User: The target is methylated-DNA--[protein]-cysteine S-methyltransferase from a Thermoplasmata archaeon, possibly one domain of it.

Target sequence: MADKYKYRVTIGSTMGPFSFWGDDEAVTGAGFTDTIEADSEDLPQHMIECRRQCVEYFDGRRTAFDIPMRAEGTEFQREVWAEMCRIPHGETRSYGQVAKAIDRPGGARAVGQACASNPIGLIQPCHRVIGSDGNLTGFGHQTKDLSLKRALIDHEAAAHVRPIEGFEG

Starting minibinder: SKRQRIFRQLLHQLRMLKREIEKAGNPEKSLVLNYNSTGRALQEVFDSFTESQKEEARKAMAQ

In silico complex, binder last:
């Protein structure tokens, strides 16, 4: 049986350890973790590259990820995740705005549920989707740690206040 | 506190990454970048501490 979490890497950050997983072809999972294990040996190139890109992101030097990803889900979930990936670094959208963008007006609650089920946190930027009043609650009741969501939003906003060395739009 | 927990996690991670780098002999470049970035994160968390918290953190670093 193919193991979609065959490889693991953990990145240190001021928000805590961030881990991502993948197989021989793609990154398949990511999120903040409480436990730290040694990085997997014999990492394929996309895992090595993802490690570099994550370091650059947390350093405030990267605004977009260019990594092969495979996130399993329903067609609706994949539509939501694709739309969230179009939200630029430092910007946010409401759940309702995402619902409208995928031609599902009135689907804000279902979008929130799909965001909460995102298997590749950060890299698929679920932190960029928030309530219409700008708060991090409401449709995000399934979001495990709102302080991490706030920290990620603030991290991206801070990068846009100061010029990012080597920034490419 | 949450920041004190993060400091301990980063310290543990930094020590683990150092052992990986020493073990490799010729470590992959992004591994070294992760080590250095983790060290910067540790310093940033430390700098946010009160003086009492800094004293406690120094004891943990000495271990």

How does the binder sit?

Advisor: Its first helix runs along target Gly12 to Pro17 and the loop around Asp34 and Ile36. Its second helix meets target Thr10 to Thr14 and the helix bearing Arg51 and Asp59. Between them, binder Glu28 rests on target Ile48. All structures and binding changes here are computed predictions, not observations.

User: What does the first step, Lys2Arg with Leu33Asp on the binder, do?

Advisor: It ranks higher and becomes the working design. The contacts hardly explain why. In the first helix, Lys2 has a salt bridge to target Asp145 and a hydrogen bond to Ser147, whereas Arg2 only grazes that area. Position 33, in the second helix, stays peripheral. Binder Asn34 gains packing on target Val55, and binder Ser37 loses its hydrogen bond to target Asp59.

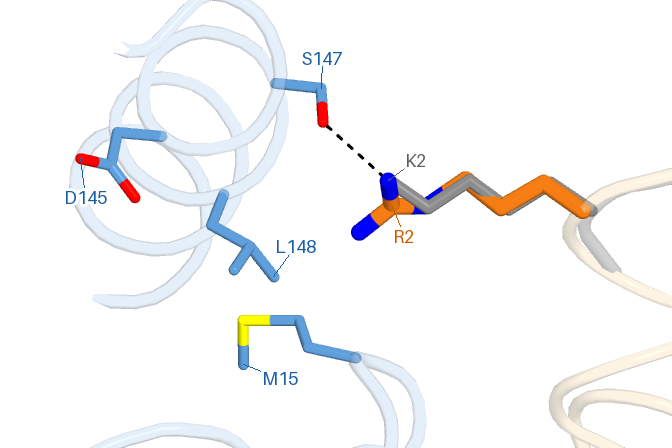
Lys2Arg near target Met15, Asp145, Ser147 and Leu148, with the old side chain gray, the new one orange and target residues blue. In every panel, a dashed line is a polar contact in that particular model; the text follows the consensus of the predictions, so the two can differ.

User: And Ser30Asp with Ser37Val, both in the second helix?

Advisor: Predicted binding is much weaker. Asp30 trades serine's hydrogen bond to target Arg51 for a salt bridge, and Val37 packs against target Val55 and Phe58. However, binder Glu28 leaves target Ile48, and binder Asn34 loses its hydrogen bond to the target's Gly12 backbone. The local gains may come at the cost of the wider fit.

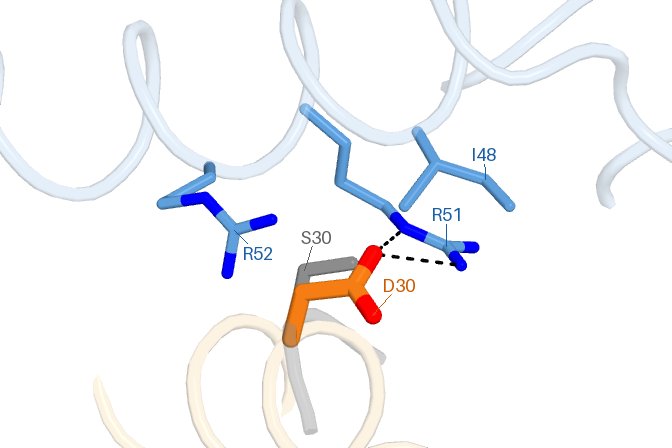
Ser30Asp beside target Ile48, Arg51 and Arg52.

User: What about Gln13Asn and Asp33Glu?

Advisor: The pair ranks lower. Gln13, in the first helix, hydrogen-bonds to the target's Thr10 backbone. Asparagine keeps the packing on target Ile36 but loses that bond, plausibly because it is shorter. Glu33 remains marginal, and binder Asn34 again loses its bond to Gly12.

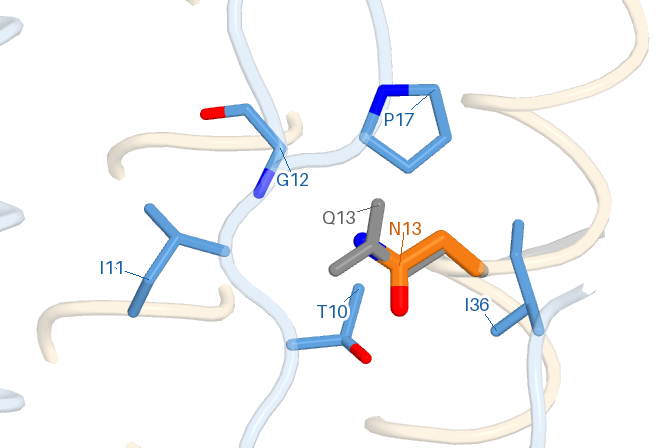
Gln13Asn among target Thr10, Gly12, Pro17 and Ile36.

User: Suppose the swaps are Glu28Thr and Arg40His?

Advisor: By the model, this variant is far less likely to bind, and it has no reliable placement. Glu28 normally lies against target Ile48, while Arg40 in the second helix pairs with target Asp59. Histidine is shorter and mostly uncharged, so it probably cannot replace that salt bridge, though either swap could be responsible.

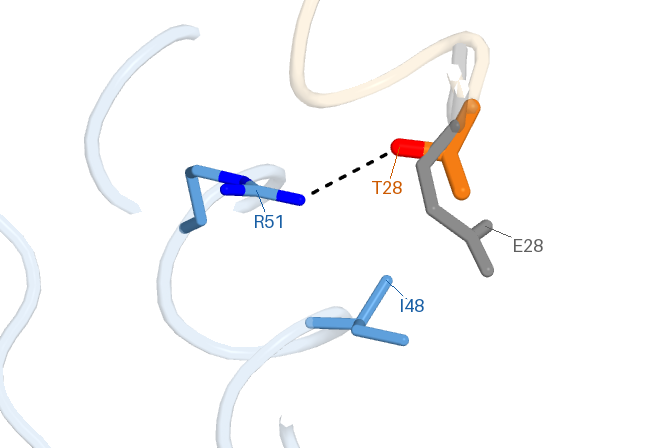
Glu28Thr near target Ile48 and Arg51.

User: How do Met16Ile and Ala41Ser fare?

Advisor: They rank far lower, with the binder's position left uncertain. Met16 in the first helix lies across target Ile36, Glu37 and Ala38, and Ala41 in the second sits against target Ser13 and Thr14. Branched isoleucine may fit the loop poorly, or serine's hydroxyl may disturb a close contact.

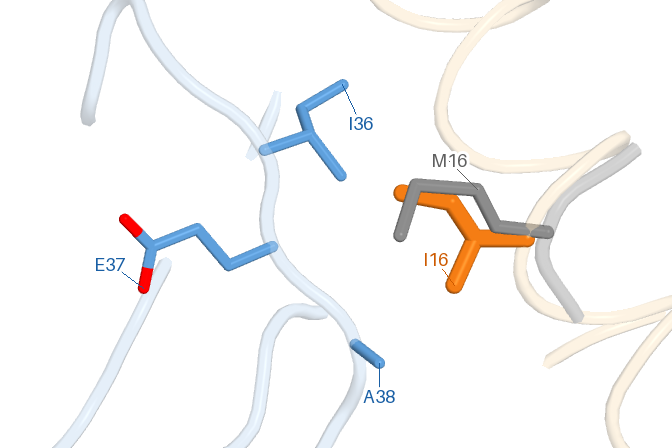
Met16Ile overlaid on the earlier pose, with target Ile36, Glu37 and Ala38.

User: What comes of Glu20Asn with Leu31Ile?

Advisor: The modelled interface deteriorates. Asn20 removes a negative charge in the first helix close to target Asp39, but makes no lasting contact. In the second helix, Ile31 packs on target Arg51, which leucine only brushes. Both look helpful, so the contacts leave the decline unexplained.

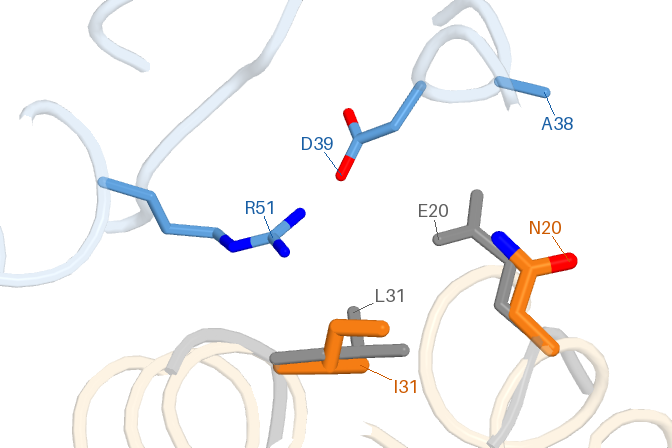
Leu31Ile and Glu20Asn near target Ala38, Asp39 and Arg51.

User: And Gln9Phe with Leu31Asp?

Advisor: Predicted binding is far weaker. Gln9, in the first helix, packs on target Pro17 and hydrogen-bonds to the target's Asp34 backbone. Phenylalanine spreads over Pro17, Asp34 and Ile36 but cannot make that bond. Asp31 forms a salt bridge with target Arg51, yet also approaches negatively charged Asp39. Binder Asn34 loses its Gly12 bond too.

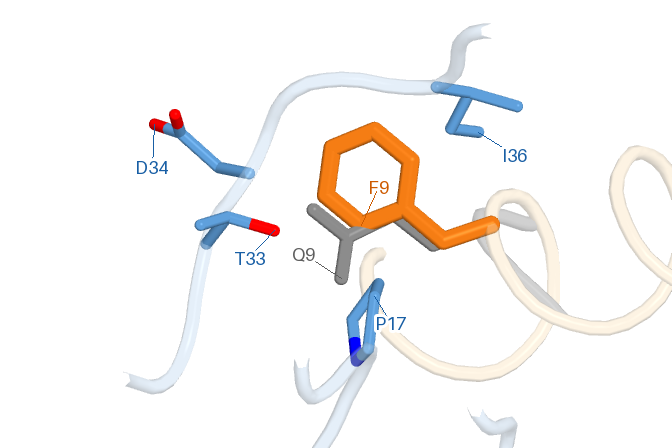
Gln9Phe among target Pro17, Thr33, Asp34 and Ile36.

User: What happens with Ser30Trp and Leu31Tyr?

Advisor: This step ranks much lower. Trp30 gives up serine's contacts with target Arg51 and Arg52, lying instead against Asp39, Leu43 and Ile48. Tyr31 hydrogen-bonds to the target's Asp39 backbone. Meanwhile binder Glu28 loses Ile48, and binder Asn34 loses Gly12 and Val55, suggesting that the rings push this end of the helix out of place.

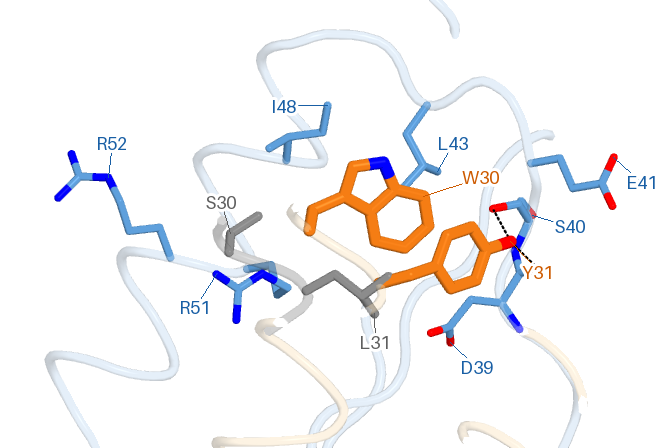
Ser30Trp and Leu31Tyr with target Asp39, Leu43, Ile48, Arg51 and Arg52.

User: How about Gln9Asp and Met16Phe?

Advisor: The model finds binding far less likely and gives no dependable pose. Aspartate cannot donate glutamine's hydrogen bond and would bring negative charge near target Asp34. Phe16 replaces a flexible chain on the Ile36 loop with a rigid ring, but its share of the loss is unknown.

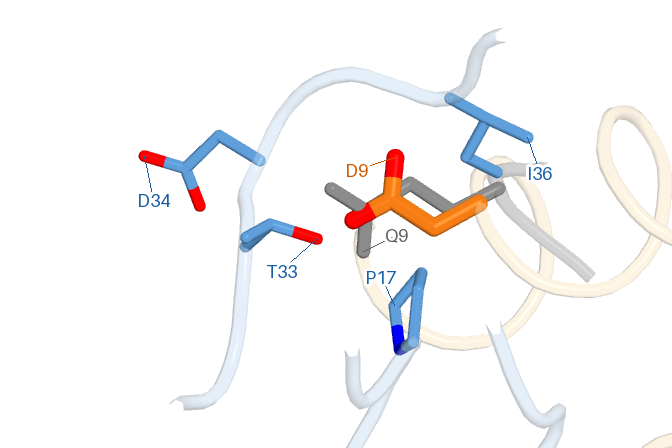
Gln9Asp overlaid on the earlier pose, with target Pro17, Thr33, Asp34 and Ile36.

User: What do Arg2Gln and Ser30Tyr do?

Advisor: They rank far lower, and no convincing complex emerges. Gln2 removes a positive charge near target Asp145, while Tyr30 puts a large ring where serine fits against target Arg51 and Arg52. Crowding at position 30 would echo the tryptophan variant, although neither swap is tested alone.

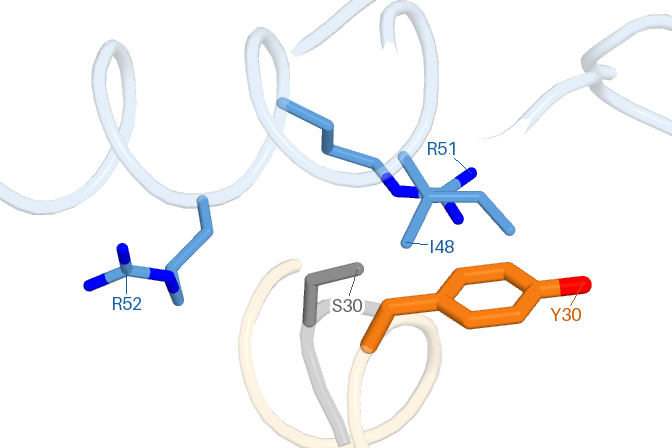
Ser30Tyr beside target Ile48, Arg51 and Arg52.

User: And Glu28Met with Ala41Gln?

Advisor: The modelled interface deteriorates sharply, and the binder sits differently. Met28 merely skims target Asp154 instead of resting on Ile48, and Gln41 finds no stable partner. Glutamine may be too large for alanine's place against target Ser13 and Thr14.

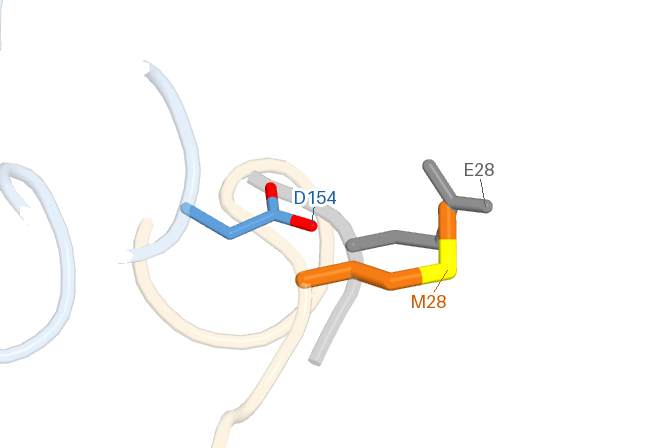
Glu28Met near target Asp154, with the earlier binder superimposed.

User: What about Ile6Met and Leu10Ile, in the first helix?

Advisor: Predicted binding becomes much weaker. Ile6 covers target Met15 and Gly16, and Leu10 covers Gly12 and Ser13. Neither replacement holds a contact, and binder Gln9 loses its backbone hydrogen bond. Glycines leave the target's main chain exposed, so side-chain shape probably matters here as well as hydrophobicity.

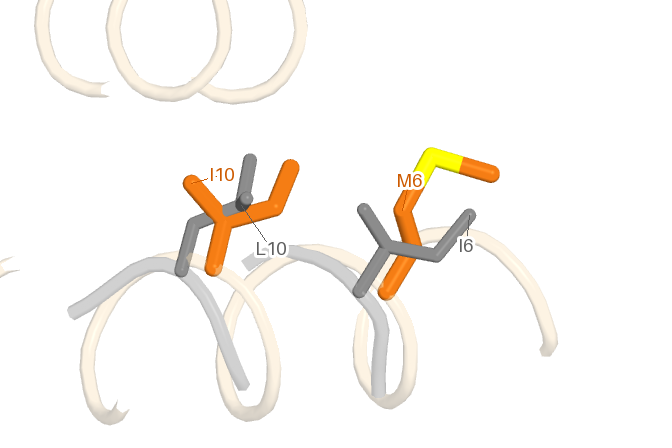
Ile6Met and Leu10Ile, with the earlier binder superimposed.

User: How does Met16Tyr with Glu44Ser compare?

Advisor: It ranks about level, so the working design stays. Tyr16 gives up target Ile36 and Glu37, but keeps Ala38 and hydrogen-bonds to the Asp39 backbone. In the second helix, Ser44 retains little of glutamate's packing on target Thr14. Gains and losses may cancel, and position 16 evidently can hold a ring.

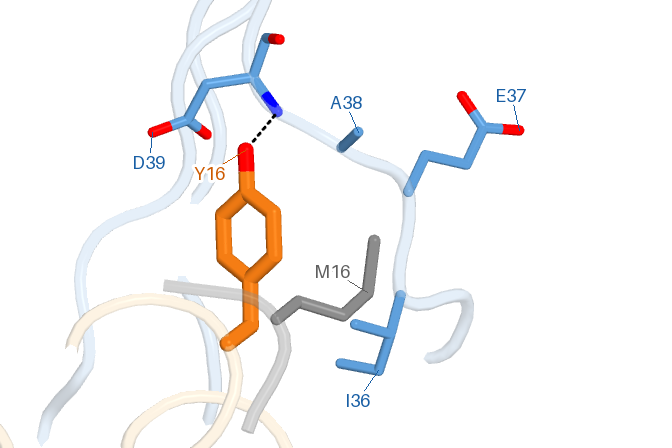
Met16Tyr along target Ile36, Glu37, Ala38 and Asp39.

User: And His12Lys with Asn36Glu?

Advisor: The modelled interface improves, and both swaps enter the working design. Lys12, in the first helix, packs on target Ile36 just as histidine does. Binder position 36, in the second, has no persistent target contact either way. Lysine may suit the acidic target loop, or glutamate may favor the helix, but the contacts show no cause.

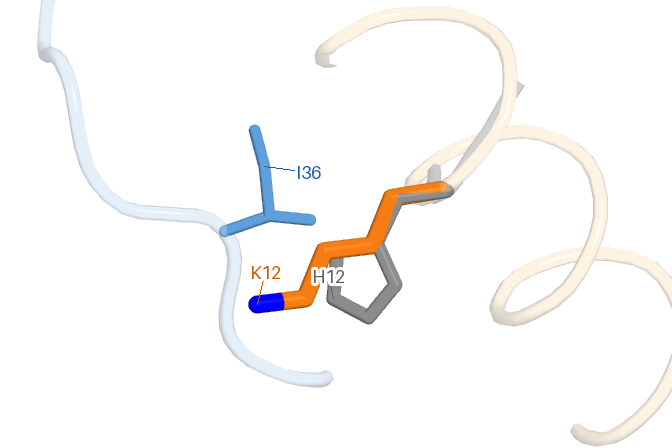
His12Lys beside target Ile36.

User: What follows from Leu17Ile and Glu20Ser?

Advisor: Predicted binding is essentially unchanged, and neither swap is kept. In the first helix, Leu17 only brushes target Asp39, and Glu20 now only brushes Ala38. Their replacements lose these light touches, while binder Leu31 gains packing on target Arg51. This edge seems to contribute little.

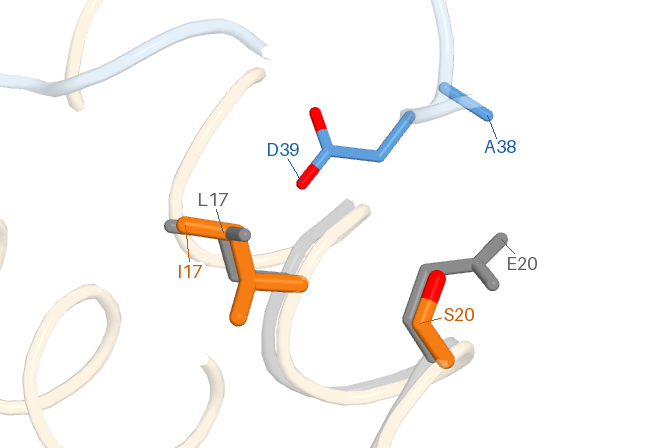
Glu20Ser and Leu17Ile near target Ala38 and Asp39.

User: What about Glu20Lys with Ser30Lys?

Advisor: This variant ranks far lower and cannot be placed with confidence. Lys20 might complement target Asp39, but Lys30 would put a long, positive side chain against target Arg51 and Arg52, where serine makes a hydrogen bond. That makes position 30 the likelier cause.

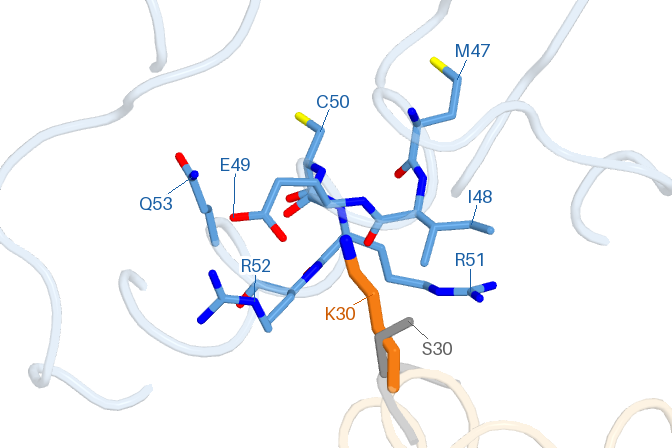
Ser30Lys overlaid on the earlier pose, with target Ile48, Arg51 and Arg52.

User: Which design is best overall?

Advisor: The one carrying Lys2Arg, Leu33Asp, His12Lys and Asn36Glu. It ranks far above the start, with a confidently predicted interface in which Arg2 does form a salt bridge with target Asp145. The swaps come in pairs, so none earns individual credit.

Final sequence: SRRQRIFRQLLKQLRMLKREIEKAGNPEKSLVDNYESTGRALQEVFDSFTESQKEEARKAMAQ

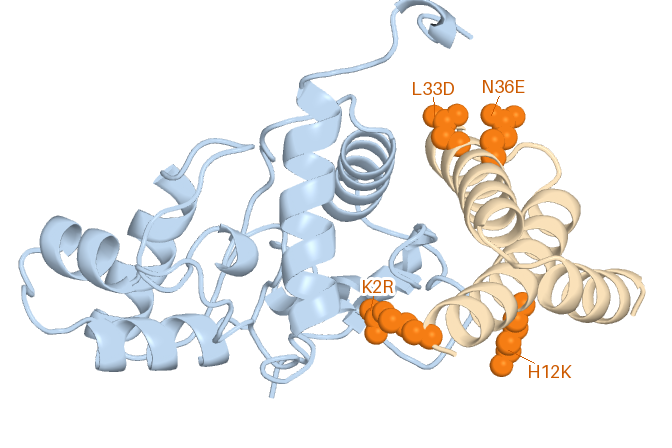
The final complex, with the target pale blue, the binder pale orange and the changed side chains as orange spheres.

User: What does this target want from a binder?

Advisor: The predictions favor a close fit along target Thr10 to Pro17, with binder Ile6, Leu10 and Val45 supplying hydrophobic packing and a small alanine at 41. Binder Gln9, Gln13, Asn34 and Thr38 supply hydrogen bonds to the target's backbone. Every variant noted as losing the bond from Asn34 to Gly12 ranks lower.

Around that center, the favored design sets binder Arg2, Arg5, Lys23 and Arg40 against target Asp145, Asp34, Glu41 and Asp59, respectively. It keeps Glu28 on target Ile48, a small polar serine at 30, and Lys12 and Met16 on the Ile36 loop, with tyrosine at 16 tolerated in one pairing.

With the caution that all swaps are paired, the predictions argue against bulk or charge at binder position 30, enlarging Ala41, reshaping Ile6 and Leu10, and trading backbone hydrogen bonds for extra packing or salt bridges.